# Reading a minibinder's interface with haloacid dehalogenase

A lone tyrosine sits in a loop of the haloacid dehalogenase site considered here, among charged side chains and small hydrophobic patches.

Target sequence: MTSLSPGSADALLFDLGRVVLDIDFSKAIACWAGHAGCKPEAIVARYVRDSEAYRLHEVGKISDEEYFASLRASLGIGISDAQFLEGWNAIFAGEMPDVAELLPRAAKQMPLYAFSNTNQPHVDHFSKEYADLLGHFRELYLSSSIGLRKPDAAAFDHVVAAIGVPARRIVFFDDLAENVEGARARGLTAVHVTSPRDVGDALEALGI

Starting minibinder, 67 residues: MKTHEERVKELIAMALDASEKTTDPEKLRILFSIIINLKRSPDEDKFFVDDNPYDLDEIKEMIKELE

The two are predicted to dock like this:
Amino acid sequence: MTSLSPGSADALLFDLGRVVLDIDFSKAIACWAGHAGCKPEAIVARYVRDSEAYRLHEVGKISDEEYFASLRASLGIGISDAQFLEGWNAIFAGEMPDVAELLPRAAKQMPLYAFSNTNQPHVDHFSKEYADLLGHFRELYLSSSIGLRKPDAAAFDHVVAAIGVPARRIVFFDDLAENVEGARARGLTAVHVTSPRDVGDALEALGI
Amino acid sequence: MKTHEERVKELIAMALDASEKTTDPEKLRILFSIIINLKRSPDEDKFFVDDNPYDLDEIKEMIKELE
């Protein structure tokens, strides 16, 4: 555990998925299977965690249309763009526990920022659906907008420079070990979020 | 002695097998959530199901209960 103490941070940097926003990909699978007229387990079995198309899409180097077509083909489903998009956005299942109370409390103490590997269709969706919650952030650094993604060193360097405080004065929250390690390699303090309580516990340690 | 990666692959296979053997919608929802999370973040020690984190041993027991 990184040592957190009152006065040790000047900014907080949050991942969105499974840190601030609840994500349930099974909702996408159910939606797509329903439209495709197939069993959802067939889609689940073909799901690939990390593909070149997925990474290119996250940095805006492949269009939504091209990516969705590629993903539908790899999943073996022949559904429309609109049907696919419906499932794509169905993954957002609400706010993570306690964030509605924690974020405004933290924002009174120092600026909050978000740093998300994402895509424009998700951004369009969650920016509208969660506008009040996300309004606590001074800026959202979104991979599809900046053309850089976690855990790349260049992505963290870009965000640190944009925030304008030393990396060691930023506390970063992310649920993925590789992103936490990437942040630490660039000098940020990082909290590996493995439980909904980890955000609240870290804020408490910071005196928030 | 199985590596973390081998344990994750084993659990994915167990969950897929269980999903082929049930028609219960709630069991299927949970099993698919497990499979997706294991595939999405295979290097993690904890995996979220319905906003609660579970380690690999707990995931294994969940799959067995859903068989």
């Amino acid at each position: 555990m990184t040592s957190l103490s009152p006065g040790s941070a000047d900014a907080l940097l949050f991942d969105l998925g499974r840190v601030v926003l609840d994500i349930d990909f099974s909702k996408a699978i159910a939606c797509w299977a329903g439209h495709a007229g197939c069993k959802p387990e067939a889609i689940v079995a073909r799901y690939v965690r990390d593909s070149e198309a997925y990474r290119l899409h996250e940095v805006g180097k492949i269009s939504d249309e091209e990516y969705f077509a590629s993903l539908r083909a790899s999943l073996g489903i022949g559904i429309s763009d609109a049907q696919f998009l419906e499932g794509w956005n169905a993954i957002f299942a609400g706010e993570m526990p306690d964030v509605a109370e924690l974020l405004p409390r933290a924002a009174k103490q120092m600026p909050l920022y978000a740093f998300s590997n994402t895509n424009q269709p998700h951004v369009d969706h969650f920016s509208k659906e969660y506008a009040d919650l996300l309004g606590h952030f001074r800026e959202l650094y979104l991979s599809s907008s900046i053309g850089l993604r976690k855990p790349d060193a260049a992505a963290f360097d870009h965000v640190v420079a944009a925030i304008g405080v030393p990396a060691r004065r930023i506390v970063f929250f992310d649920d993925l070990a590789e992103n936490v390690e990437g942040a630490r390699a660039r000098g940020l303090t990082a909290v590996h979020v493995t439980s909904p309580r980890d955000v609240g516990d870290a804020l408490e340690a910071l005196g928030i | 002695m199985k590596t973390h990666e081998e344990r994750v692959k084993e659990l994915i296979a167990m969950a897929l097998d269980a999903s082929e053997k049930t028609t219960d919608p709630e069991k299927l929802r949970i099993l698919f959530s497990i499979i997706i999370n294991l595939k999405r973040s295979p290097d993690e020690d904890k995996f979220f199901v319905d906003d609660n984190p579970y380690d690999l041993d707990e995931i294994k027991e969940m799959i067995k209960e859903l068989e």

Every structure and outcome below is a computed prediction, untested at the bench. Mutations are always in the binder, and each variant is built on and compared with the reference, the best design so far.

## Variant 1

Problem: The starting design has no reliable placement on the target, so its contacts are unknown. Is F32Y/S33H/F48I, in helix 2 and strand 1, predicted to strengthen or weaken binding?

Solution: Neither; predicted binding stays about the same. The placement remains uncertain, and the start stays the reference.

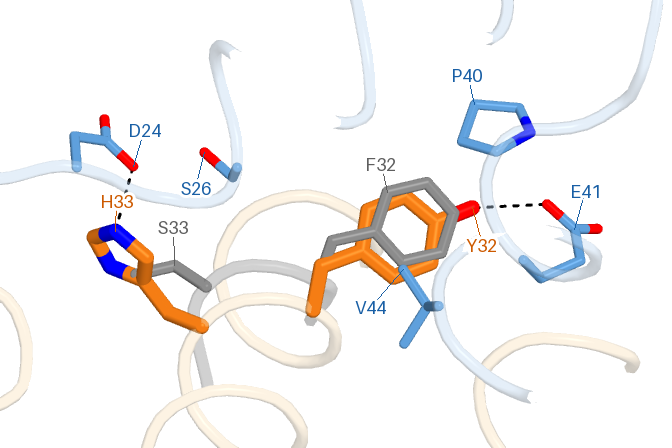
F32Y/S33H near target Asp24, Ser26, Pro40, Glu41 and Val44, with old side chains gray, new ones orange and target residues blue. Here and below, any dashes link polar atoms that lie close in one sampled model; the discussion ignores those that don't recur across predictions.

## Variant 2

Problem: E20Y/I36W/S41E puts aromatics in helices 1 and 2 and an acid in a loop, all at positions without known contacts. What's the verdict?

Solution: Unfavourable, with weaker predicted binding. Neither design docks convincingly, so contacts cannot explain why.

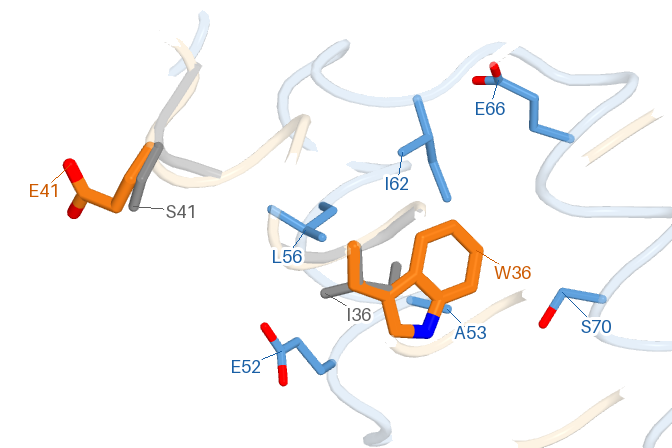
I36W/S41E near target Glu52, Leu56, Ile62 and Glu66, with the old binder overlaid on the new pose.

## Variant 3

Problem: F32L/R40N/D51G shrinks two helix 2 residues and a loop aspartate, none with established partners. Say what this does to the interaction.

Solution: It greatly tightens the modelled interaction and becomes the reference. In a now well-defined pose, Leu32 rests against target Pro40, Glu41 and Val44. Binder Asn40 hydrogen-bonds to target Tyr47 and lies against Arg49, while Gly51 grazes target Pro196. Removing an arginine beside target Arg49 may relieve repulsion, though no mutation can be credited alone.

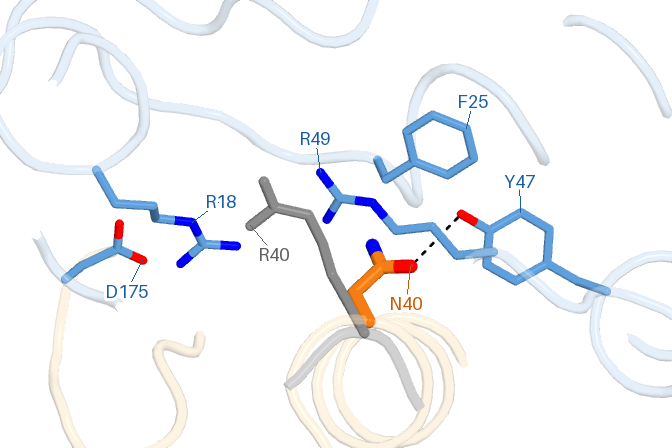
R40N beside target Phe25, Tyr47 and Arg49.

## Variant 4

Problem: L32F/K39L/E44A enlarges the leucine facing target Pro40. It also replaces helix 2's Lys39, hydrogen-bonded to the target backbone at Val44, Ala45 and Tyr47, and loop residue Glu44, hydrogen-bonded to target Ala177 and His192. Is the target held more firmly?

Solution: No, far less firmly in the prediction, and the pose becomes uncertain. Leucine and alanine side chains cannot make those hydrogen bonds, a plausible cause.

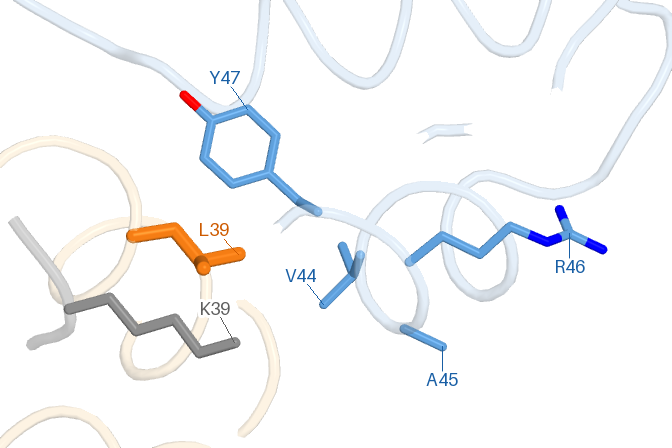
K39L beside target Val44, Ala45, Arg46 and Tyr47.

## Variant 5

Problem: N40F/S41G/E44K replaces the asparagine bonded to target Tyr47, a loop serine skimming target Leu176, and the glutamate at target Ala177. Is it true that binding would be unaffected?

Solution: No, predicted binding drops sharply, leaving no dependable pose. Charge reversal, crowding or a floppier loop could each contribute.

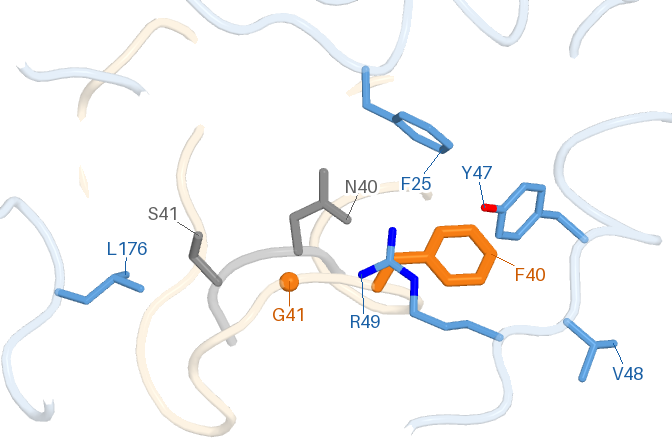
N40F/S41G near target Phe25, Tyr47, Arg49 and Leu176.

## Variant 6

Problem: Binder Asn37, in helix 2, hydrogen-bonds to target Arg18. Glu44 holds target Ala177, and Phe48 covers target Arg18 and Thr194 through Pro196. Is N37W/E44L/F48W predicted to strengthen or weaken binding?

Solution: It is predicted to weaken it greatly, and the docking becomes unreliable. The tryptophans may be too bulky, but notice that binder Glu44 has gone again.

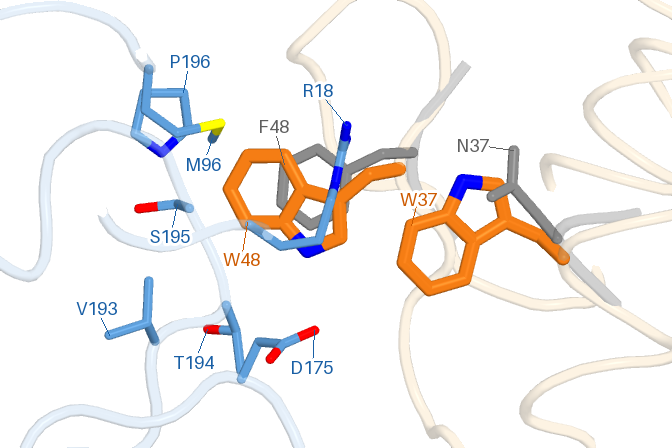
N37W/F48W near target Arg18, Met96 and Val193 through Pro196.

## Variant 7

Problem: Binder Glu44 lies against target Leu176 and hydrogen-bonds to target His192 and the Ala177 backbone. What's the verdict on E44V alone?

Solution: Unfavourable, with much weaker predicted binding and no settled pose. This isolates the glutamate's importance. Its carboxylate probably anchors the loop by accepting a backbone hydrogen bond, which short, nonpolar valine cannot do.

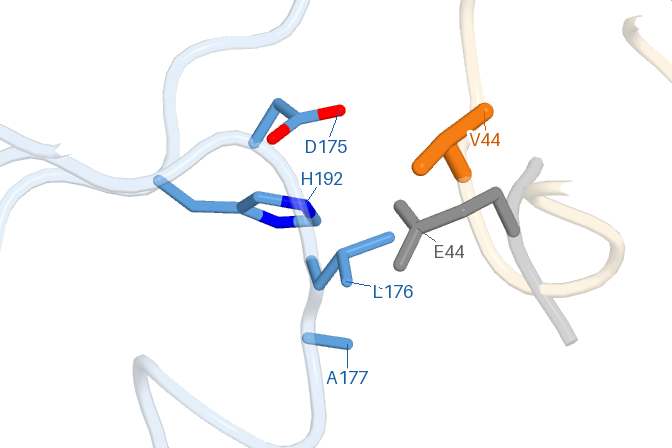
E44V beside target Leu176, Ala177 and His192.

## Variant 8

Problem: N40V/K46T/F48K replaces the asparagine at target Tyr47, a loop lysine on target Thr194 and the phenylalanine over target Arg18. Say what happens to the interaction.

Solution: The modelled interaction loosens, and the pose shifts. Val40 meets target Phe25 and Tyr47, Thr46 has no lasting partner, and Lys48 forms a salt bridge with target Asp22. The new contacts apparently fail to repay the lost packing.

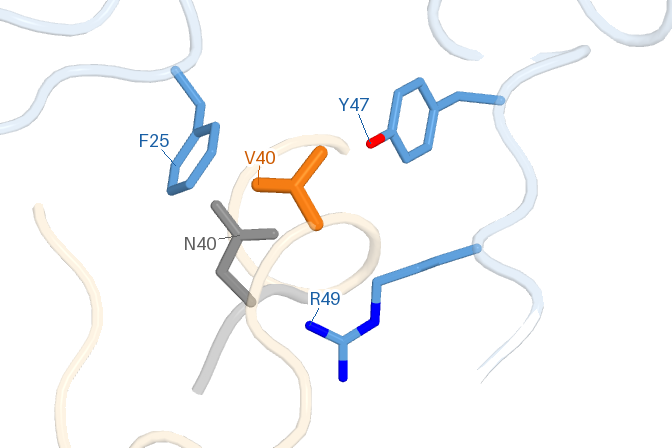
N40V beside target Phe25, Tyr47 and Arg49.

## Variant 9

Problem: Binder Pro53, in strand 2, touches target Ser195. Does P53W leave the target bound more firmly than the reference does?

Solution: Yes, far more firmly by prediction, making this the reference. Trp53 spreads across target Arg18, Asp175 and Val193 through Pro196, its broad ring probably covering surface that proline cannot reach. Binder Arg29 also gains a salt bridge with target Asp24. Binder Glu44 loses its bond to target His192, suggesting that this bond is dispensable.

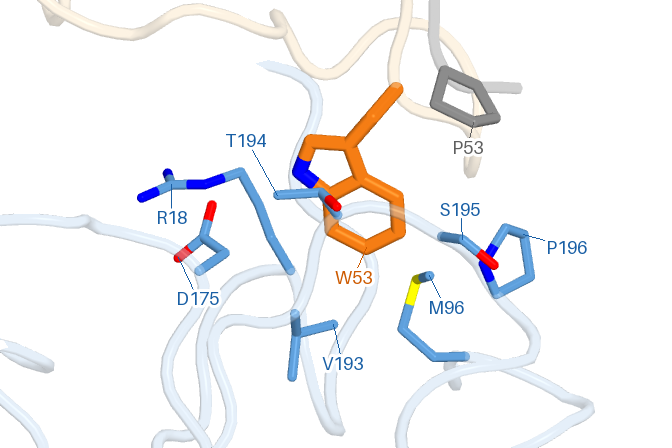
P53W among target Arg18, Met96, Asp175 and Val193 through Pro196.

## Variant 10

Problem: Binder Ser19, in helix 1, brushes target Glu41, Ser33 brushes target Asp24 and Ser26, and Phe48 now rests on target Arg18 and Met96. Is it true that S19K/S33N/F48D would leave binding unaffected?

Solution: No, computed binding falls steeply. Lys19 finds no stable contact, Asn33 stays peripheral, and Asp48 sits near target Asp22. Trading aromatic packing for like-charge repulsion is a likely cost.

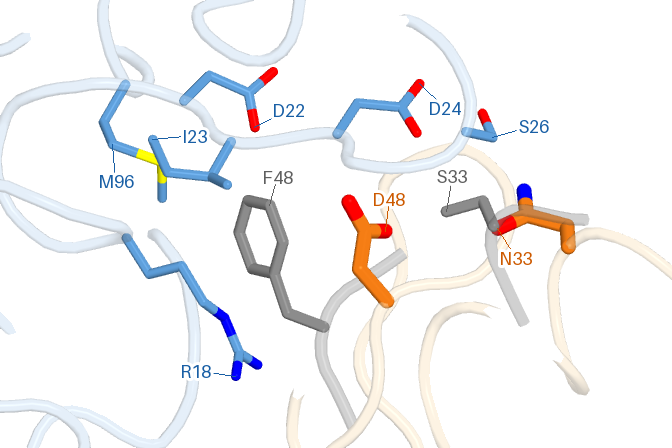
S33N/F48D near target Arg18, Asp22, Asp24, Ser26 and Met96.

## Variant 11

Problem: L28F/E44N/F48L changes a helix 2 leucine grazing target Pro40 and Glu41, the glutamate on target Leu176 and Ala177, and the ring on target Arg18 and Met96. Is it predicted to strengthen or weaken binding?

Solution: It is predicted to weaken it greatly. Yet Phe28 gains packing, Leu48 keeps the same partners, and Asn44 bonds to the target backbone at Asp175 and Ala177. Asparagine does lose the packing on target Leu176, so glutamate's length or charge may matter beyond hydrogen bonding.

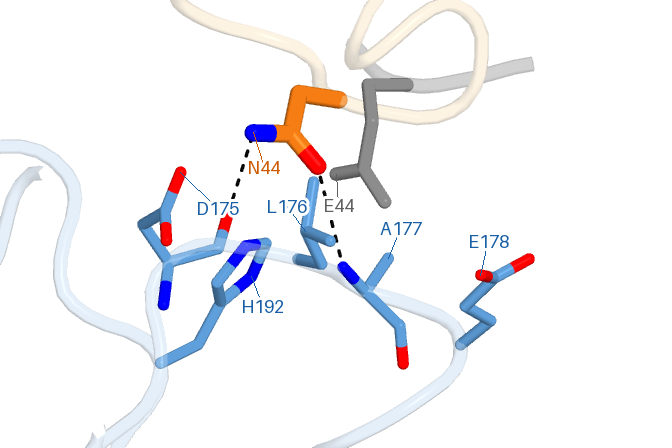
E44N beside target Asp175, Leu176 and Ala177.

## Variant 12

Problem: In binder helix 2, Arg29 pairs with target Asp24 and Leu32 contacts target Pro40, Glu41 and Val44. Binder Glu44 holds target Ala177. What's the verdict on R29K/L32F/E44R?

Solution: Unfavourable, with far weaker predicted binding. Phe32 keeps leucine's partners, but Lys29 loses the salt bridge, and Arg44 swaps the backbone bond for a salt bridge with target Glu178. Either loss could be responsible.

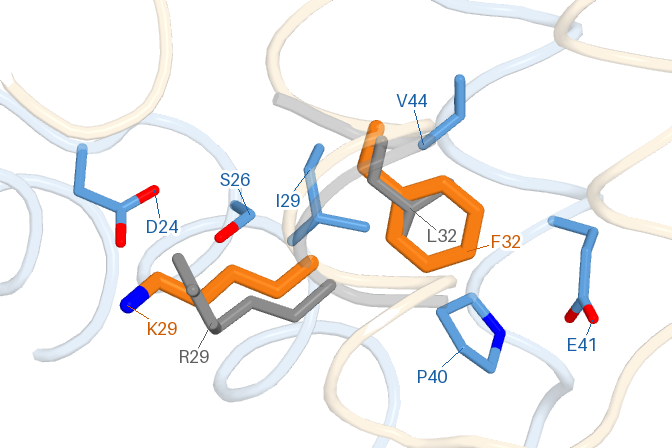
R29K/L32F near target Asp24, Pro40, Glu41 and Val44.

## Variant 13

Problem: Binder Leu28 only skims target Pro40 and Glu41, Ile35 in the same helix leans on target Val44, and Ser41 hardly reaches target Leu176. Say what L28K/I35A/S41F does to the interaction.

Solution: It tightens the predicted interaction and becomes the reference. Lys28 forms a salt bridge with target Glu41, and binder Phe41 nestles against target Arg18, Arg49 and Leu176. Aromatic rings suit arginine's flat, positive end, and these gains plausibly outweigh Ala35's lighter contact with target Val44.

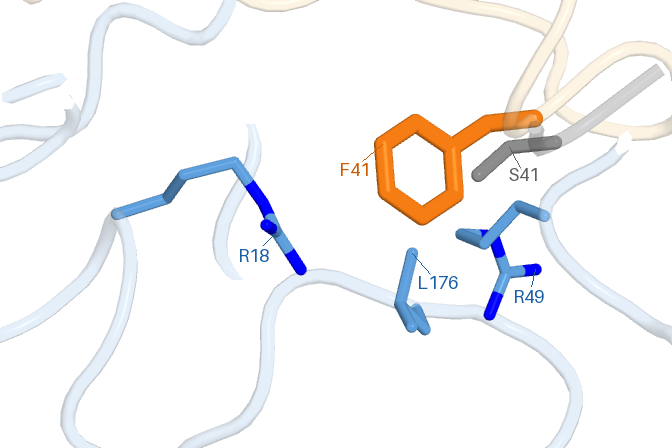
S41F among target Arg18, Arg49 and Leu176.

## Variant 14

Problem: E20D/F41Y/W53F changes a helix 1 glutamate paired with target Lys39, the ring at target Arg18 and Arg49, and the tryptophan along target Val193 through Pro196. Is the target bound more firmly?

Solution: No, about as firmly in the model, so the reference stays. Asp20 keeps the salt bridge but approaches target Glu41. Tyr41 adds a hydrogen bond to target Arg18, while Phe53 lets go of target Arg18, Met96 and Pro196. Gains and losses may cancel.

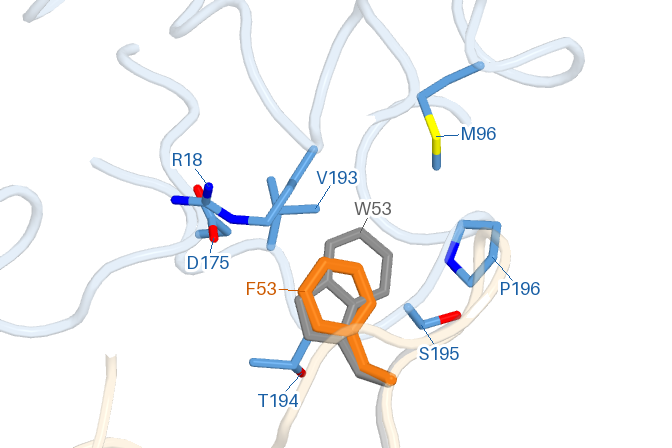
W53F among target Arg18, Met96, Asp175 and Val193 through Pro196.

## Variant 15

Problem: In binder helix 1, Leu16 sits against target Glu41 and Val44, and Ser19 hydrogen-bonds to that glutamate. Binder Lys46 now just grazes target Thr194. Is it true that L16A/S19D/K46R would leave binding unaffected?

Solution: No, predicted binding drops. Ala16 loses its contacts and Asp19 brings negative charge to target Glu41, probably outweighing Arg46's new bond to the target Thr194 backbone.

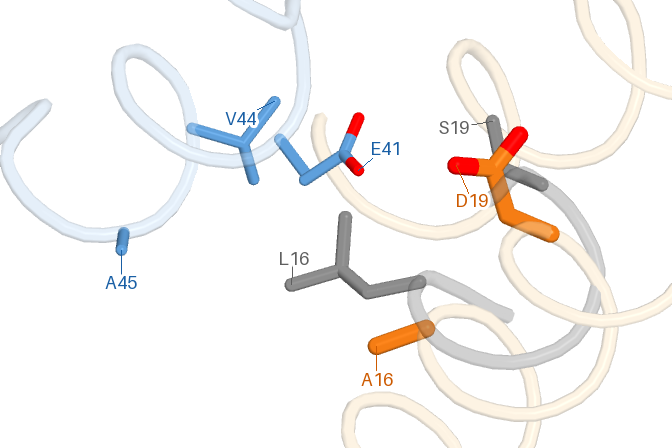
L16A/S19D near target Glu41, Val44 and Ala45.

## Variant 16

Problem: Binder Ile36 contacts target Phe25, Val44 and Tyr47, while binder Phe41 and Trp53 both touch target Arg18. Is I36F/F41Y/W53F predicted to strengthen or weaken binding?

Solution: Neither; predicted binding holds, as does the reference. Phe36 retains target Phe25 and Tyr47, and Tyr41's bond to target Arg18 may again offset Phe53's smaller footprint.

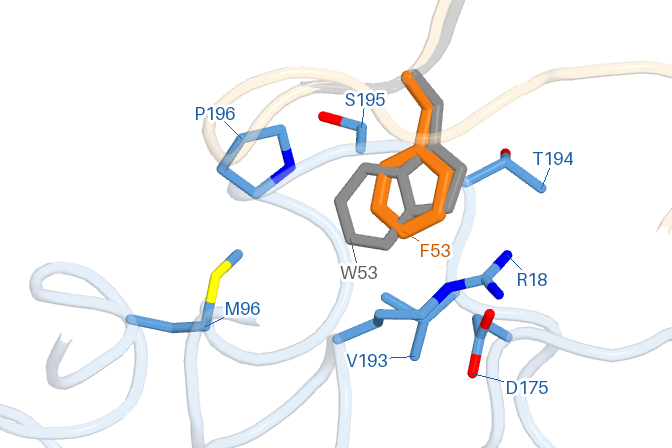
W53F beside target Asp175 and Val193 through Pro196.

## Variant 17

Problem: E20I/A35S/F41Y replaces the glutamate paired with target Lys39, the alanine near target Val44 and the ring against target Arg18, Arg49 and Leu176. What's the verdict?

Solution: Neutral. Predicted binding is essentially unchanged, and the reference stays. Ile20 loses the salt bridge but keeps its backbone bond to target Glu41, Ser35 remains marginal, and Tyr41 bonds to target Arg18. The salt bridge seems either minor or compensated.

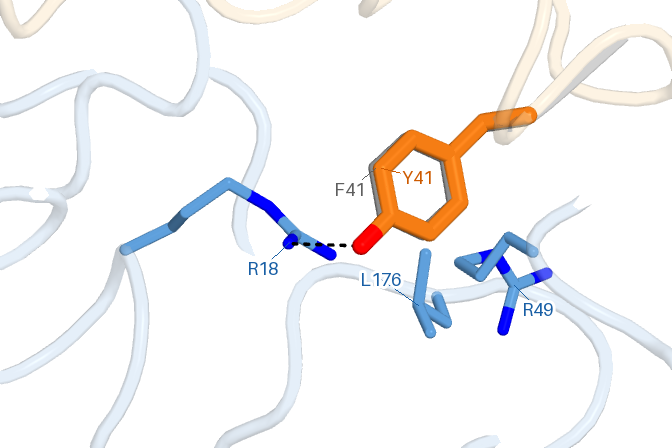
F41Y among target Arg18, Arg49 and Leu176.

## What this target wants

The best design is variant 13, which carries L28K/F32L/I35A/R40N/S41F/D51G/P53W and is predicted to bind far better than the start.

Final sequence: MKTHEERVKELIAMALDASEKTTDPEKKRILLSIAINLKNFPDEDKFFVDGNWYDLDEIKEMIKELE

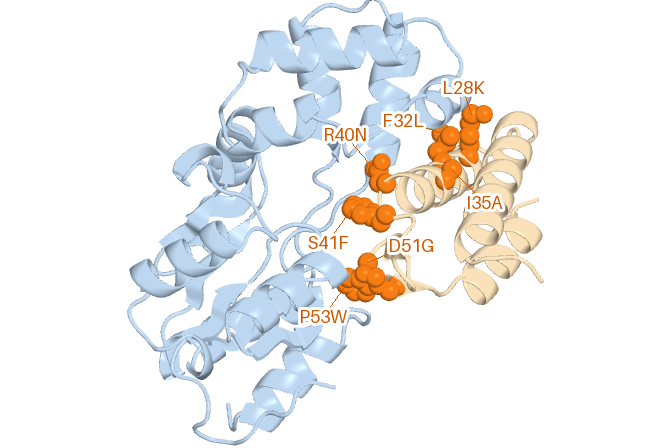
The final complex, with the target pale blue, the binder pale orange and side chains that differ from the start as orange spheres.

The predictions most clearly favor two binder residues, each tested alone: Glu44, reaching the target Ala177 backbone, and Trp53, covering the target loop from Val193 to Pro196. They also favor aromatics at binder positions 41 and 48, around target Arg18. Binder Tyr41 and Phe53 are tolerated together.

Along the binder's helices, the evidence comes from combined mutations. It favors hydrophobic Leu16, Leu32 and Ile36 over the patch around target Phe25, Pro40 and Val44, Lys39 donating hydrogen bonds to the target backbone, and neutral Asn40 beside target Tyr47 and Arg49. Binder Ser19 and Lys28 complement target Glu41, as Arg29 does target Asp24.

The predictions disfavor replacing binder Glu44, charging position 48, or placing an acid at position 19 beside target Glu41. New salt bridges elsewhere do not appear to make up for losing the glutamate anchor or the aromatic packing.